Scientist: Which two sequences are we starting from?

Colleague: The target is a bacterial acylphosphatase: MTDKANATCRKIHVTGRVQGVGFRAWTQDQAHELGVTGWVRNNPDGSVTALACGDTETLKRFGERLQDGPVAASVDELRTETADQADAPPSGFSIHK

The starting binder is a nanobody: QVQLVESGGGLVQAGGSLRLSCAASGRTSKIYSMGWFRQAPGKEREIVGAINWRGGSTYYADSVRGRVTISRDYAQNTVYLQMNSLKPEDTAVYYCAAERIYYVDGFPTEEEYSYWGQGTQVTVSS

A model of the two together, with the target as the first chain:
Amino acid sequence: MTDKANATCRKIHVTGRVQGVGFRAWTQDQAHELGVTGWVRNNPDGSVTALACGDTETLKRFGERLQDGPVAASVDELRTETADQADAPPSGFSIHK
Amino acid sequence: QVQLVESGGGLVQAGGSLRLSCAASGRTSKIYSMGWFRQAPGKEREIVGAINWRGGSTYYADSVRGRVTISRDYAQNTVYLQMNSLKPEDTAVYYCAAERIYYVDGFPTEEEYSYWGQGTQVTVSS
């Protein structure tokens, strides 16, 4: 039986040249490919925040992909912290404004 | 992308001390957490301790608390494990591990470390 309640969530903060370079769309593609649920958004200071939920191995792979980013991006730092599962959408991975 | 090499293992008498080193090479500017693990014969691998690159916070497992110290040398991209008051039960292969993701509110679990060394043997005789 698949048990979605065992998923964990991470809030991921990404700095660098990560806005205006297709980063959010690319992030959504990675999330769909890996089965990560959550969202990604641009922040006013030029950074990007994502909420990502999935099992530990999936989230590790997701983070590794975000560290590299799409070709046009340059990731300086990727930070992660525990996030409340109640903040996660029930399914899907969306781009927020 | 990151390679880790442990050194400094060897044979030591109970009550003695040993300093292990873990030299990192490759894309070391993005390492944010390093940990020391050990695996005794017939046992599962366990954490010894870890250090967060930013802020310098450390964690030590209860079984070694008060007997070990983790320190770092940014210029040499090296992390050290100083072990004192060694006991026969400290006999194990010691592994260094590193992770490029910055875990702000804690340390990565064993499965969350992406880069591992080959290990160095520590043997503590009675």
């Amino acid at each position: 039986m698949t048990d979605k309640a065992n998923a964990t969530c991470r809030k991921i903060h990404v700095t660098g040249r990560v806005q205006g370079v297709g980063f959010r769309a690319w992030t959504q593609d990675q999330a769909h490919e890996l089965g990560v649920t959550g969202w990604v958004r641009n922040n006013p200071d030029g950074s990007v925040t994502a909420l990502a939920c999935g099992d530990t191995e999936t989230l590790k792979r997701f983070g590794e992909r975000l560290q590299d980013g799409p070709v046009a991006a340059s990731v300086d730092e990727l930070r992660t912290e525990t996030a409340d599962q109640a903040d996660a959408p029930p399914s899907g991975f969306s781009i927020h404004k | 992308q990151v390679q880790l090499v442990e050194s400094g293992g060897g044979l030591v008498q109970a009550g003695g001390s040993l300093r292990l080193s873990c030299a990192a090479s490759g894309r070391t500017s993005k390492i944010y957490s390093m940990g020391w693990f050990r695996q005794a014969p017939g046992k599962e691998r366990e954490i010894v301790g870890a250090i967060n690159w930013r802020g310098g916070s450390t964690y030590y497992a209860d079984s070694v608390r008060g007997r070990v110290t983790i320190s770092r040398d940014y210029a040499q991209n090296t992390v050290y494990l100083q072990m004192n008051s060694l006991k026969p039960e400290d006999t194990a292969v010691y592994y260094c591990a590193a992770e490029r993701i910055y875990y702000v509110d804690g340390f990565p679990t064993e499965e969350e470390y992406s880069y591992w060394g080959q290990g160095t043997q520590v043997t503590v005789s009675s």

Scientist: Where does the nanobody sit?

Colleague: On a patch that is part helix and part strand. The target's helical residues there are Thr56, Lys60, Gly63, Glu64 and Gln67, and its strands supply Arg10 and the stretch from Val75 to Thr82. The nanobody reaches them with its three CDR loops, mostly CDR3. Numbering runs sequentially along each chain, without an antibody scheme.

None of these binders has been made or assayed, so every structure and binding effect is a prediction. Each design is compared with the template, meaning the best sequence up to that point.

Scientist: What does D105G do in the binder's CDR3?

Colleague: Predicted binding is reduced. The binder's Asp105 forms a salt bridge with the target's Arg10, lies against Glu81 and hydrogen-bonds to both the backbone and side chain of Thr82. Glycine has no side chain to do that work, and it also loosens the loop. The variant cannot be placed reliably on the target, so these explanations are inferences.

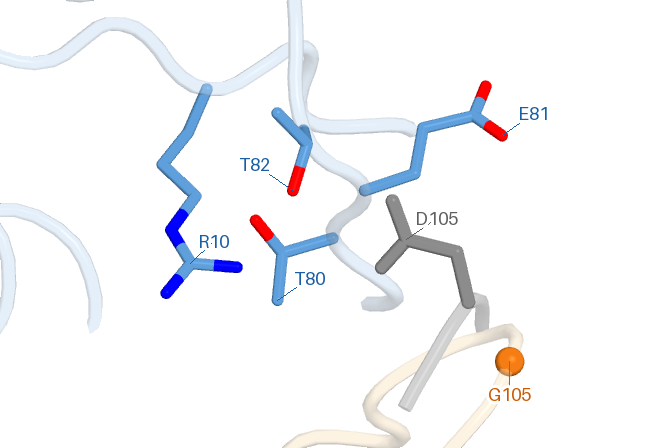
D105G is shown near the target's Arg10, Thr80, Glu81 and Thr82, with the old side chain in gray, the new residue in orange and target residues in blue. The close-ups each come from a single predicted structure, whose polar contacts are dashed; the discussion ignores those that don't recur across predictions.

Scientist: And Y103I, in the same loop?

Colleague: That design is a poorer predicted binder. The binder's Tyr103 rests against the target's Arg10 and Thr80. Isoleucine is shorter, branched and lacks the polar tip, so it may cover that surface less well, though the calculation gives no dependable complex to inspect.

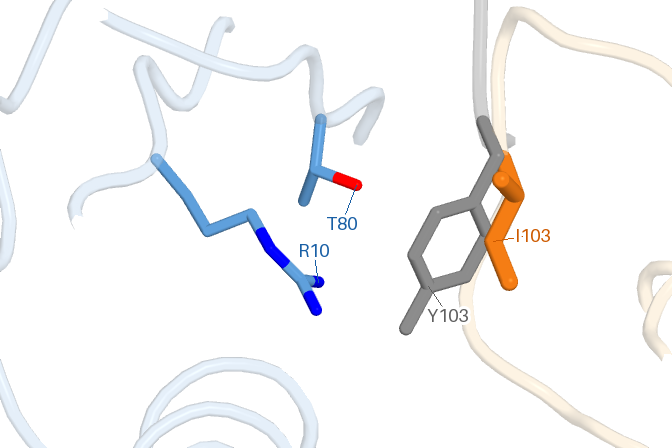
The close-up shows Y103I with the target's Arg10 and Thr80.

Scientist: What about Y113N, further along CDR3?

Colleague: It is predicted to bind worse. The binder's Tyr113 only grazes the target's Lys60, and the asparagine variant's position on the target is uncertain. So faint a contact doesn't explain the result. Perhaps the ring supports the loop's own shape.

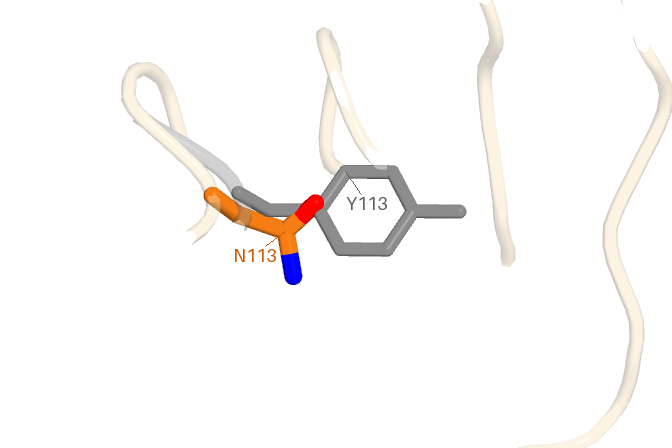
Y113N is overlaid on the template's pose, with no target residue near enough to draw.

Scientist: How does its neighbor fare with E112D?

Colleague: The substitution is disfavored by the calculation. The binder's Glu112 makes a salt bridge to the target's Arg10 and leans on Thr56. Aspartate keeps the charge but is one carbon shorter, and no convincing arrangement emerges for it. Reach probably matters here as well as charge.

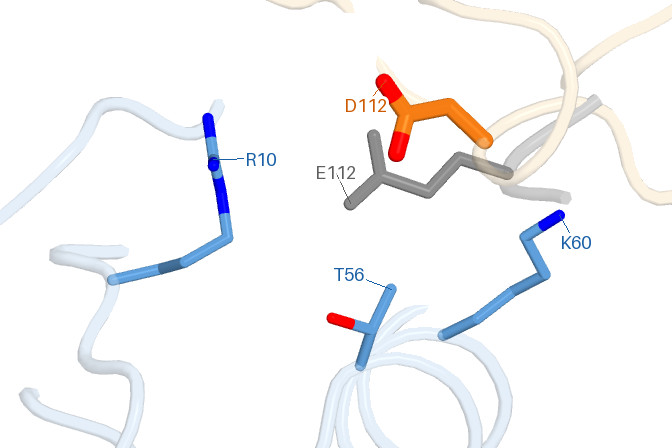
E112D appears beside the target's Arg10, Thr56 and Lys60.

Scientist: Over in CDR2, what happens with R54W?

Colleague: It is predicted to diminish binding. The binder's Arg54 pairs with the target's Glu77, while also sitting near the like charge of Arg79. Tryptophan would remove that repulsion, but it gives up the salt bridge and adds a bulky ring. The variant's placement is unreliable, but the salt bridge seems worth the awkward neighbor.

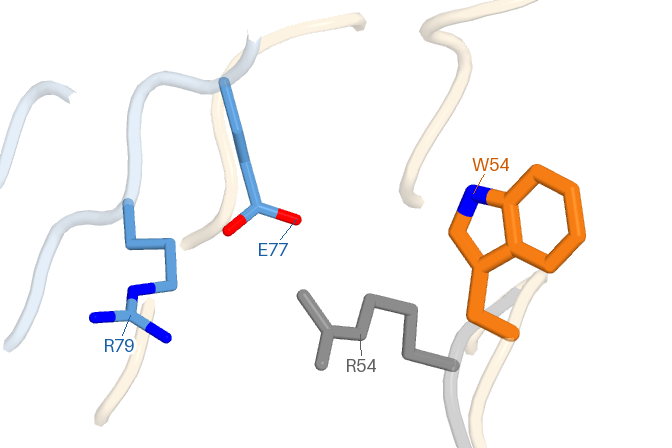
R54W is overlaid on the template's pose, alongside the target's Glu77 and Arg79.

Scientist: And Y32R in CDR1?

Colleague: Predicted binding is improved, and this design becomes the template. The binder's Tyr32 just brushes the target's Asp76 and Glu77, whereas Arg32 forms a salt bridge with Glu77. A long, positive side chain suits that acidic spot. The new pairing apparently outweighs a loss elsewhere, the salt bridge between the binder's Arg27 and the target's Asp68.

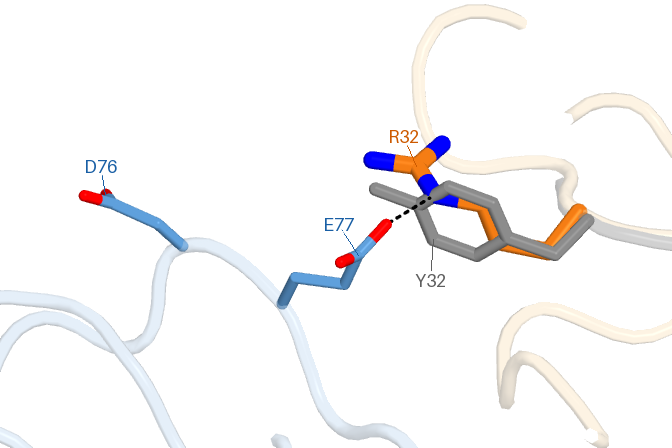
This view shows Y32R with the target's Asp76 and Glu77.

Scientist: With Arg32 in place, what does Y103F do?

Colleague: The design is predicted to bind far worse. Phenylalanine keeps the ring that Tyr103 sets against the target's Arg10 and Thr80 and drops only the hydroxyl, yet no trustworthy complex results. Since isoleucine is disfavored too, a ring with a polar tip may be what fits. The template shows no hydrogen bond from that hydroxyl to the target, however, so the contacts don't account for the size of the drop.

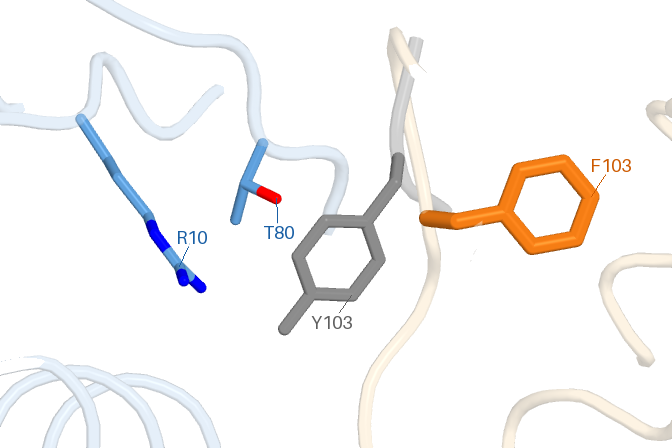
Y103F is drawn next to the target's Arg10 and Thr80.

Scientist: What comes of R100N in CDR3?

Colleague: It is a better predicted binder, so Asn100 joins Arg32 in the template. The binder's Arg100 lies along the target's Gln67 and hydrogen-bonds to it through both backbone and side chain. Asn100 makes only glancing contact with Gln67 and Leu78, and the binder's Ser114 also loses its hydrogen bond to the target's Glu64. Those losses don't explain a gain. Possibly the smaller, neutral residue lets the loop settle more comfortably.

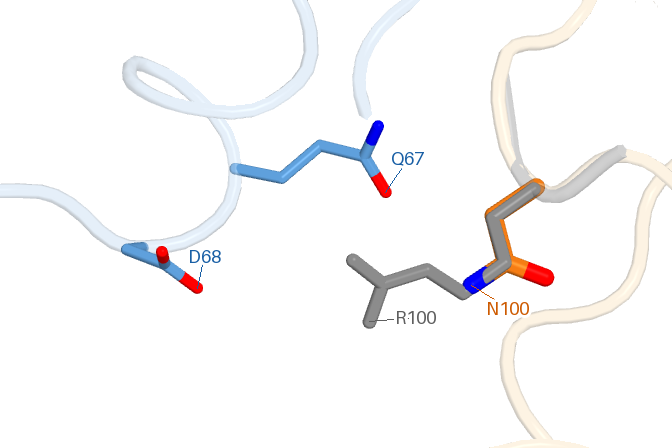
The close-up shows R100N near the target's Gln67 and Asp68.

Scientist: How about V104I?

Colleague: Predicted binding is reduced. The binder's Val104 touches the target's Arg79 and shares a backbone hydrogen bond with Thr80. Isoleucine keeps both and adds close contact with Thr80 and Glu81. But the binder's Asp105 loses its salt bridge to the target's Arg10, and Arg54 no longer rests against Glu77. The extra nonpolar bulk may fit this polar surface poorly and nudge its neighbors.

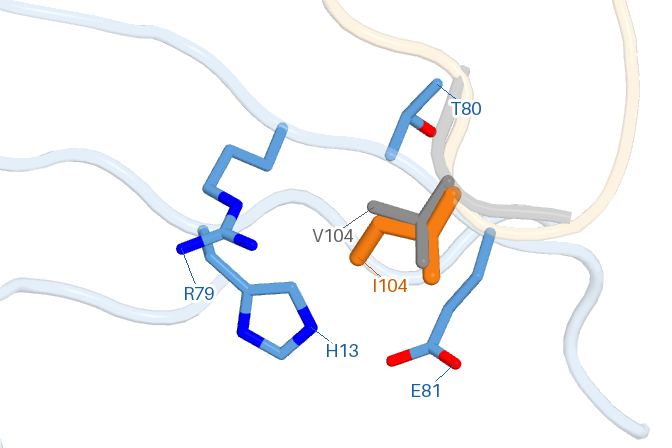
V104I is shown among the target's His13, Arg79, Thr80 and Glu81.

Scientist: Back in CDR1, what does R32N give?

Colleague: A poorer predicted binder. Arg32 lies against the target's Glu77 and pairs with its charge, while the short, neutral asparagine hardly reaches it. The binder's Arg54 also loses its snug contact with Glu77. That fits a need for length and positive charge at position 32.

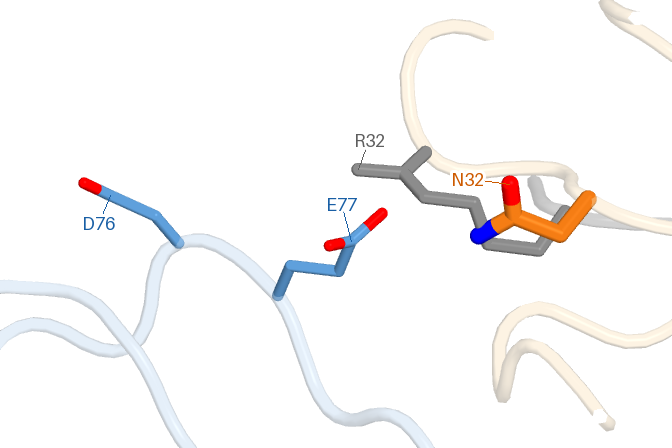
R32N appears with the target's Asp76 and Glu77.

Scientist: And V104S in CDR3?

Colleague: This substitution is predicted to boost binding, and it is carried into the template. Serine keeps valine's contact with the target's Arg79 and the backbone hydrogen bond with Thr80. It adds hydrogen bonds to the Thr80 backbone and to Glu81. Elsewhere, the binder's Tyr102 gains contact with the target's Glu77, and Arg54 is no longer close to the like-charged Arg79. Taken with isoleucine, this suggests that the position suits a small hydrogen-bonding group better than a greasy one.

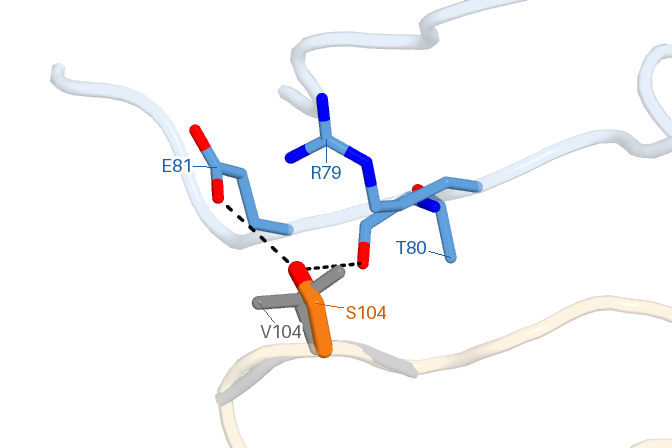
This view shows V104S beside the target's Arg79, Thr80 and Glu81.

Scientist: What does S114E do, toward the end of that loop?

Colleague: Predicted binding is sharply reduced. In this template, the binder's Ser114 hydrogen-bonds to the target's Lys60. Glutamate could in principle pair with a lysine, but it is larger and would bring negative charge near the target's Glu64. Crowding or repulsion is plausible, though the variant has no reliable placement to confirm either.

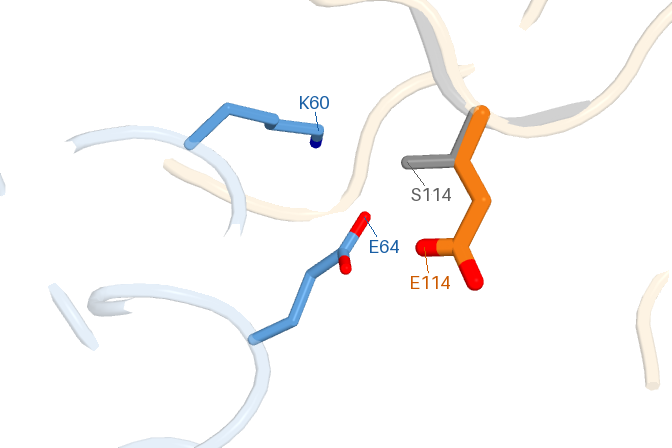
S114E is overlaid on the template's pose, near the target's Lys60 and Glu64.

Scientist: How does D105G fare on the current template?

Colleague: It is strongly disfavored by the calculation. Here Asp105 has no salt bridge to the target's Arg10, but it still lies against Glu81 and hydrogen-bonds to the backbone and side chain of Thr82. The glycine variant again finds no dependable fit. That suggests the aspartate matters for more than charge pairing, probably through its hold on Thr82.

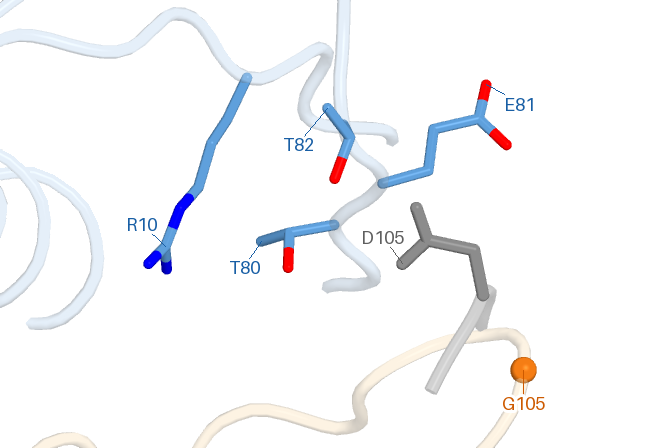
D105G is drawn with the target's Arg10, Thr80, Glu81 and Thr82.

Scientist: And D105L at the same position?

Colleague: That design is also predicted to bind much worse. Leucine is roughly the size of aspartate, but its side chain cannot hydrogen-bond to the target's Thr82, and the complex is again uncertain. Glycine and leucine both lack the carboxylate, which points to polar chemistry as the requirement. Filling the space seems insufficient.

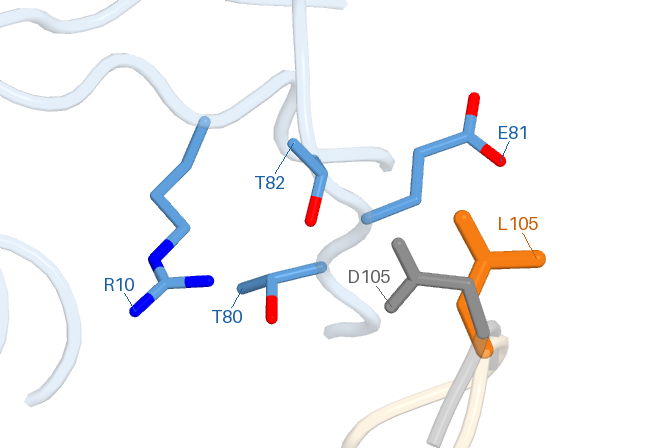
The close-up shows D105L near the target's Arg10, Thr80, Glu81 and Thr82.

Scientist: What about Y102H, also in CDR3?

Colleague: The calculation disfavors it. The binder's Tyr102 makes backbone hydrogen bonds with the target's Leu78 and Thr80, and its ring lies against Glu77 and Arg79. Histidine preserves the backbone pairing and the Arg79 contact but loses Glu77. The smaller ring probably covers too little of the strand.

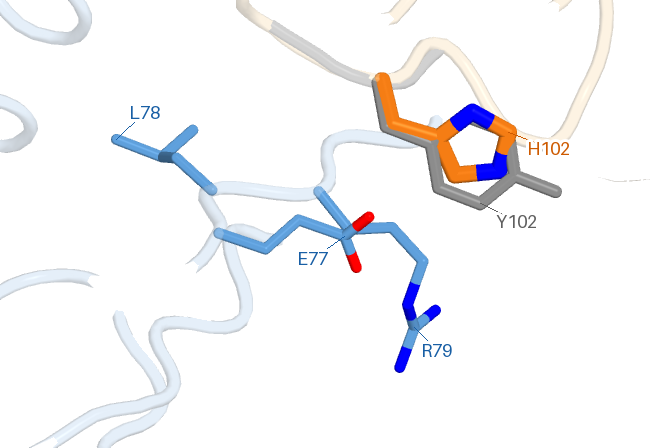
Y102H appears alongside the target's Glu77, Leu78 and Arg79.

Scientist: And R32H in CDR1?

Colleague: It is predicted to diminish binding. Histidine still touches the target's Glu77 but, being shorter and mostly uncharged, does not keep arginine's salt bridge. The binder's Arg54 and Tyr102 both lose close contact with Glu77, although its Glu111 gains contact with the target's Thr56. Tyrosine, asparagine and histidine all lack that salt bridge, which likely explains arginine's advantage.

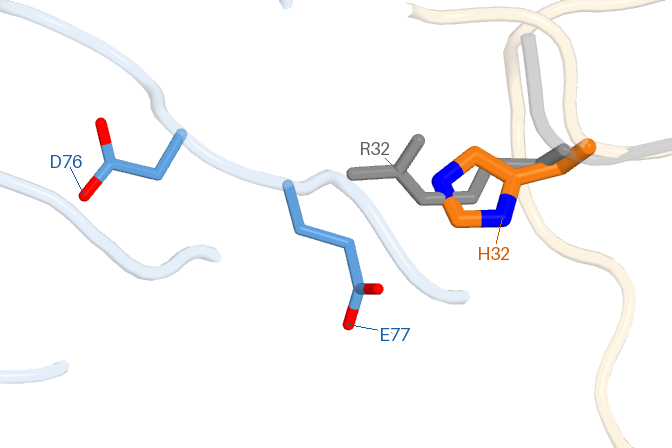
R32H is shown with the target's Asp76 and Glu77.

Scientist: Which design comes out best overall?

Colleague: The one carrying Y32R, R100N and V104S. It is predicted to bind far better than the starting nanobody, though its modelled interface is only moderately confident.

Its sequence is: QVQLVESGGGLVQAGGSLRLSCAASGRTSKIRSMGWFRQAPGKEREIVGAINWRGGSTYYADSVRGRVTISRDYAQNTVYLQMNSLKPEDTAVYYCAAENIYYSDGFPTEEEYSYWGQGTQVTVSS

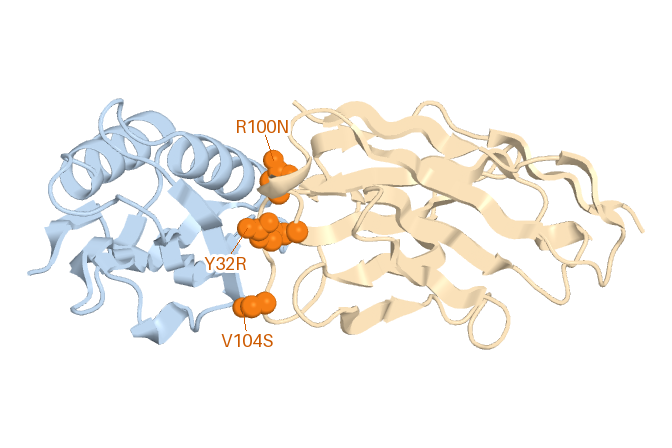
The whole final complex is shown with the target in pale blue, the binder in pale orange and the side chains that differ from the start as orange spheres.

Scientist: So what does this target want from a binder?

Colleague: The predictions favor a CDR3 that pairs backbone to backbone with the target's Leu78 and Thr80, through binder positions 102 and 104. Along that stretch they favor tyrosine at 102 to cover Glu77 and Arg79, tyrosine at 103 against Arg10 and Thr80, a small hydroxyl at 104 for Thr80 and Glu81, and aspartate at 105 for Thr82. The binder's Ile101 sits between helix and strand, though no substitution probes it.

Around that core, they favor arginines at binder positions 32 and 54 for the target's Glu77, the full reach of glutamate at 112 for Arg10, and serine at 114 beside Lys60. Asparagine at 100 and tyrosine at 113 are preferred for reasons the contacts leave open.

The calculation argues against extra nonpolar bulk at 104, glutamate at 114, and giving up the arginine charges facing Glu77, the carboxylate at 105 or the tyrosine hydroxyl at 103. Even conservative substitutions can reduce predicted binding on this polar surface, where side-chain length and hydrogen bonding appear to count alongside charge.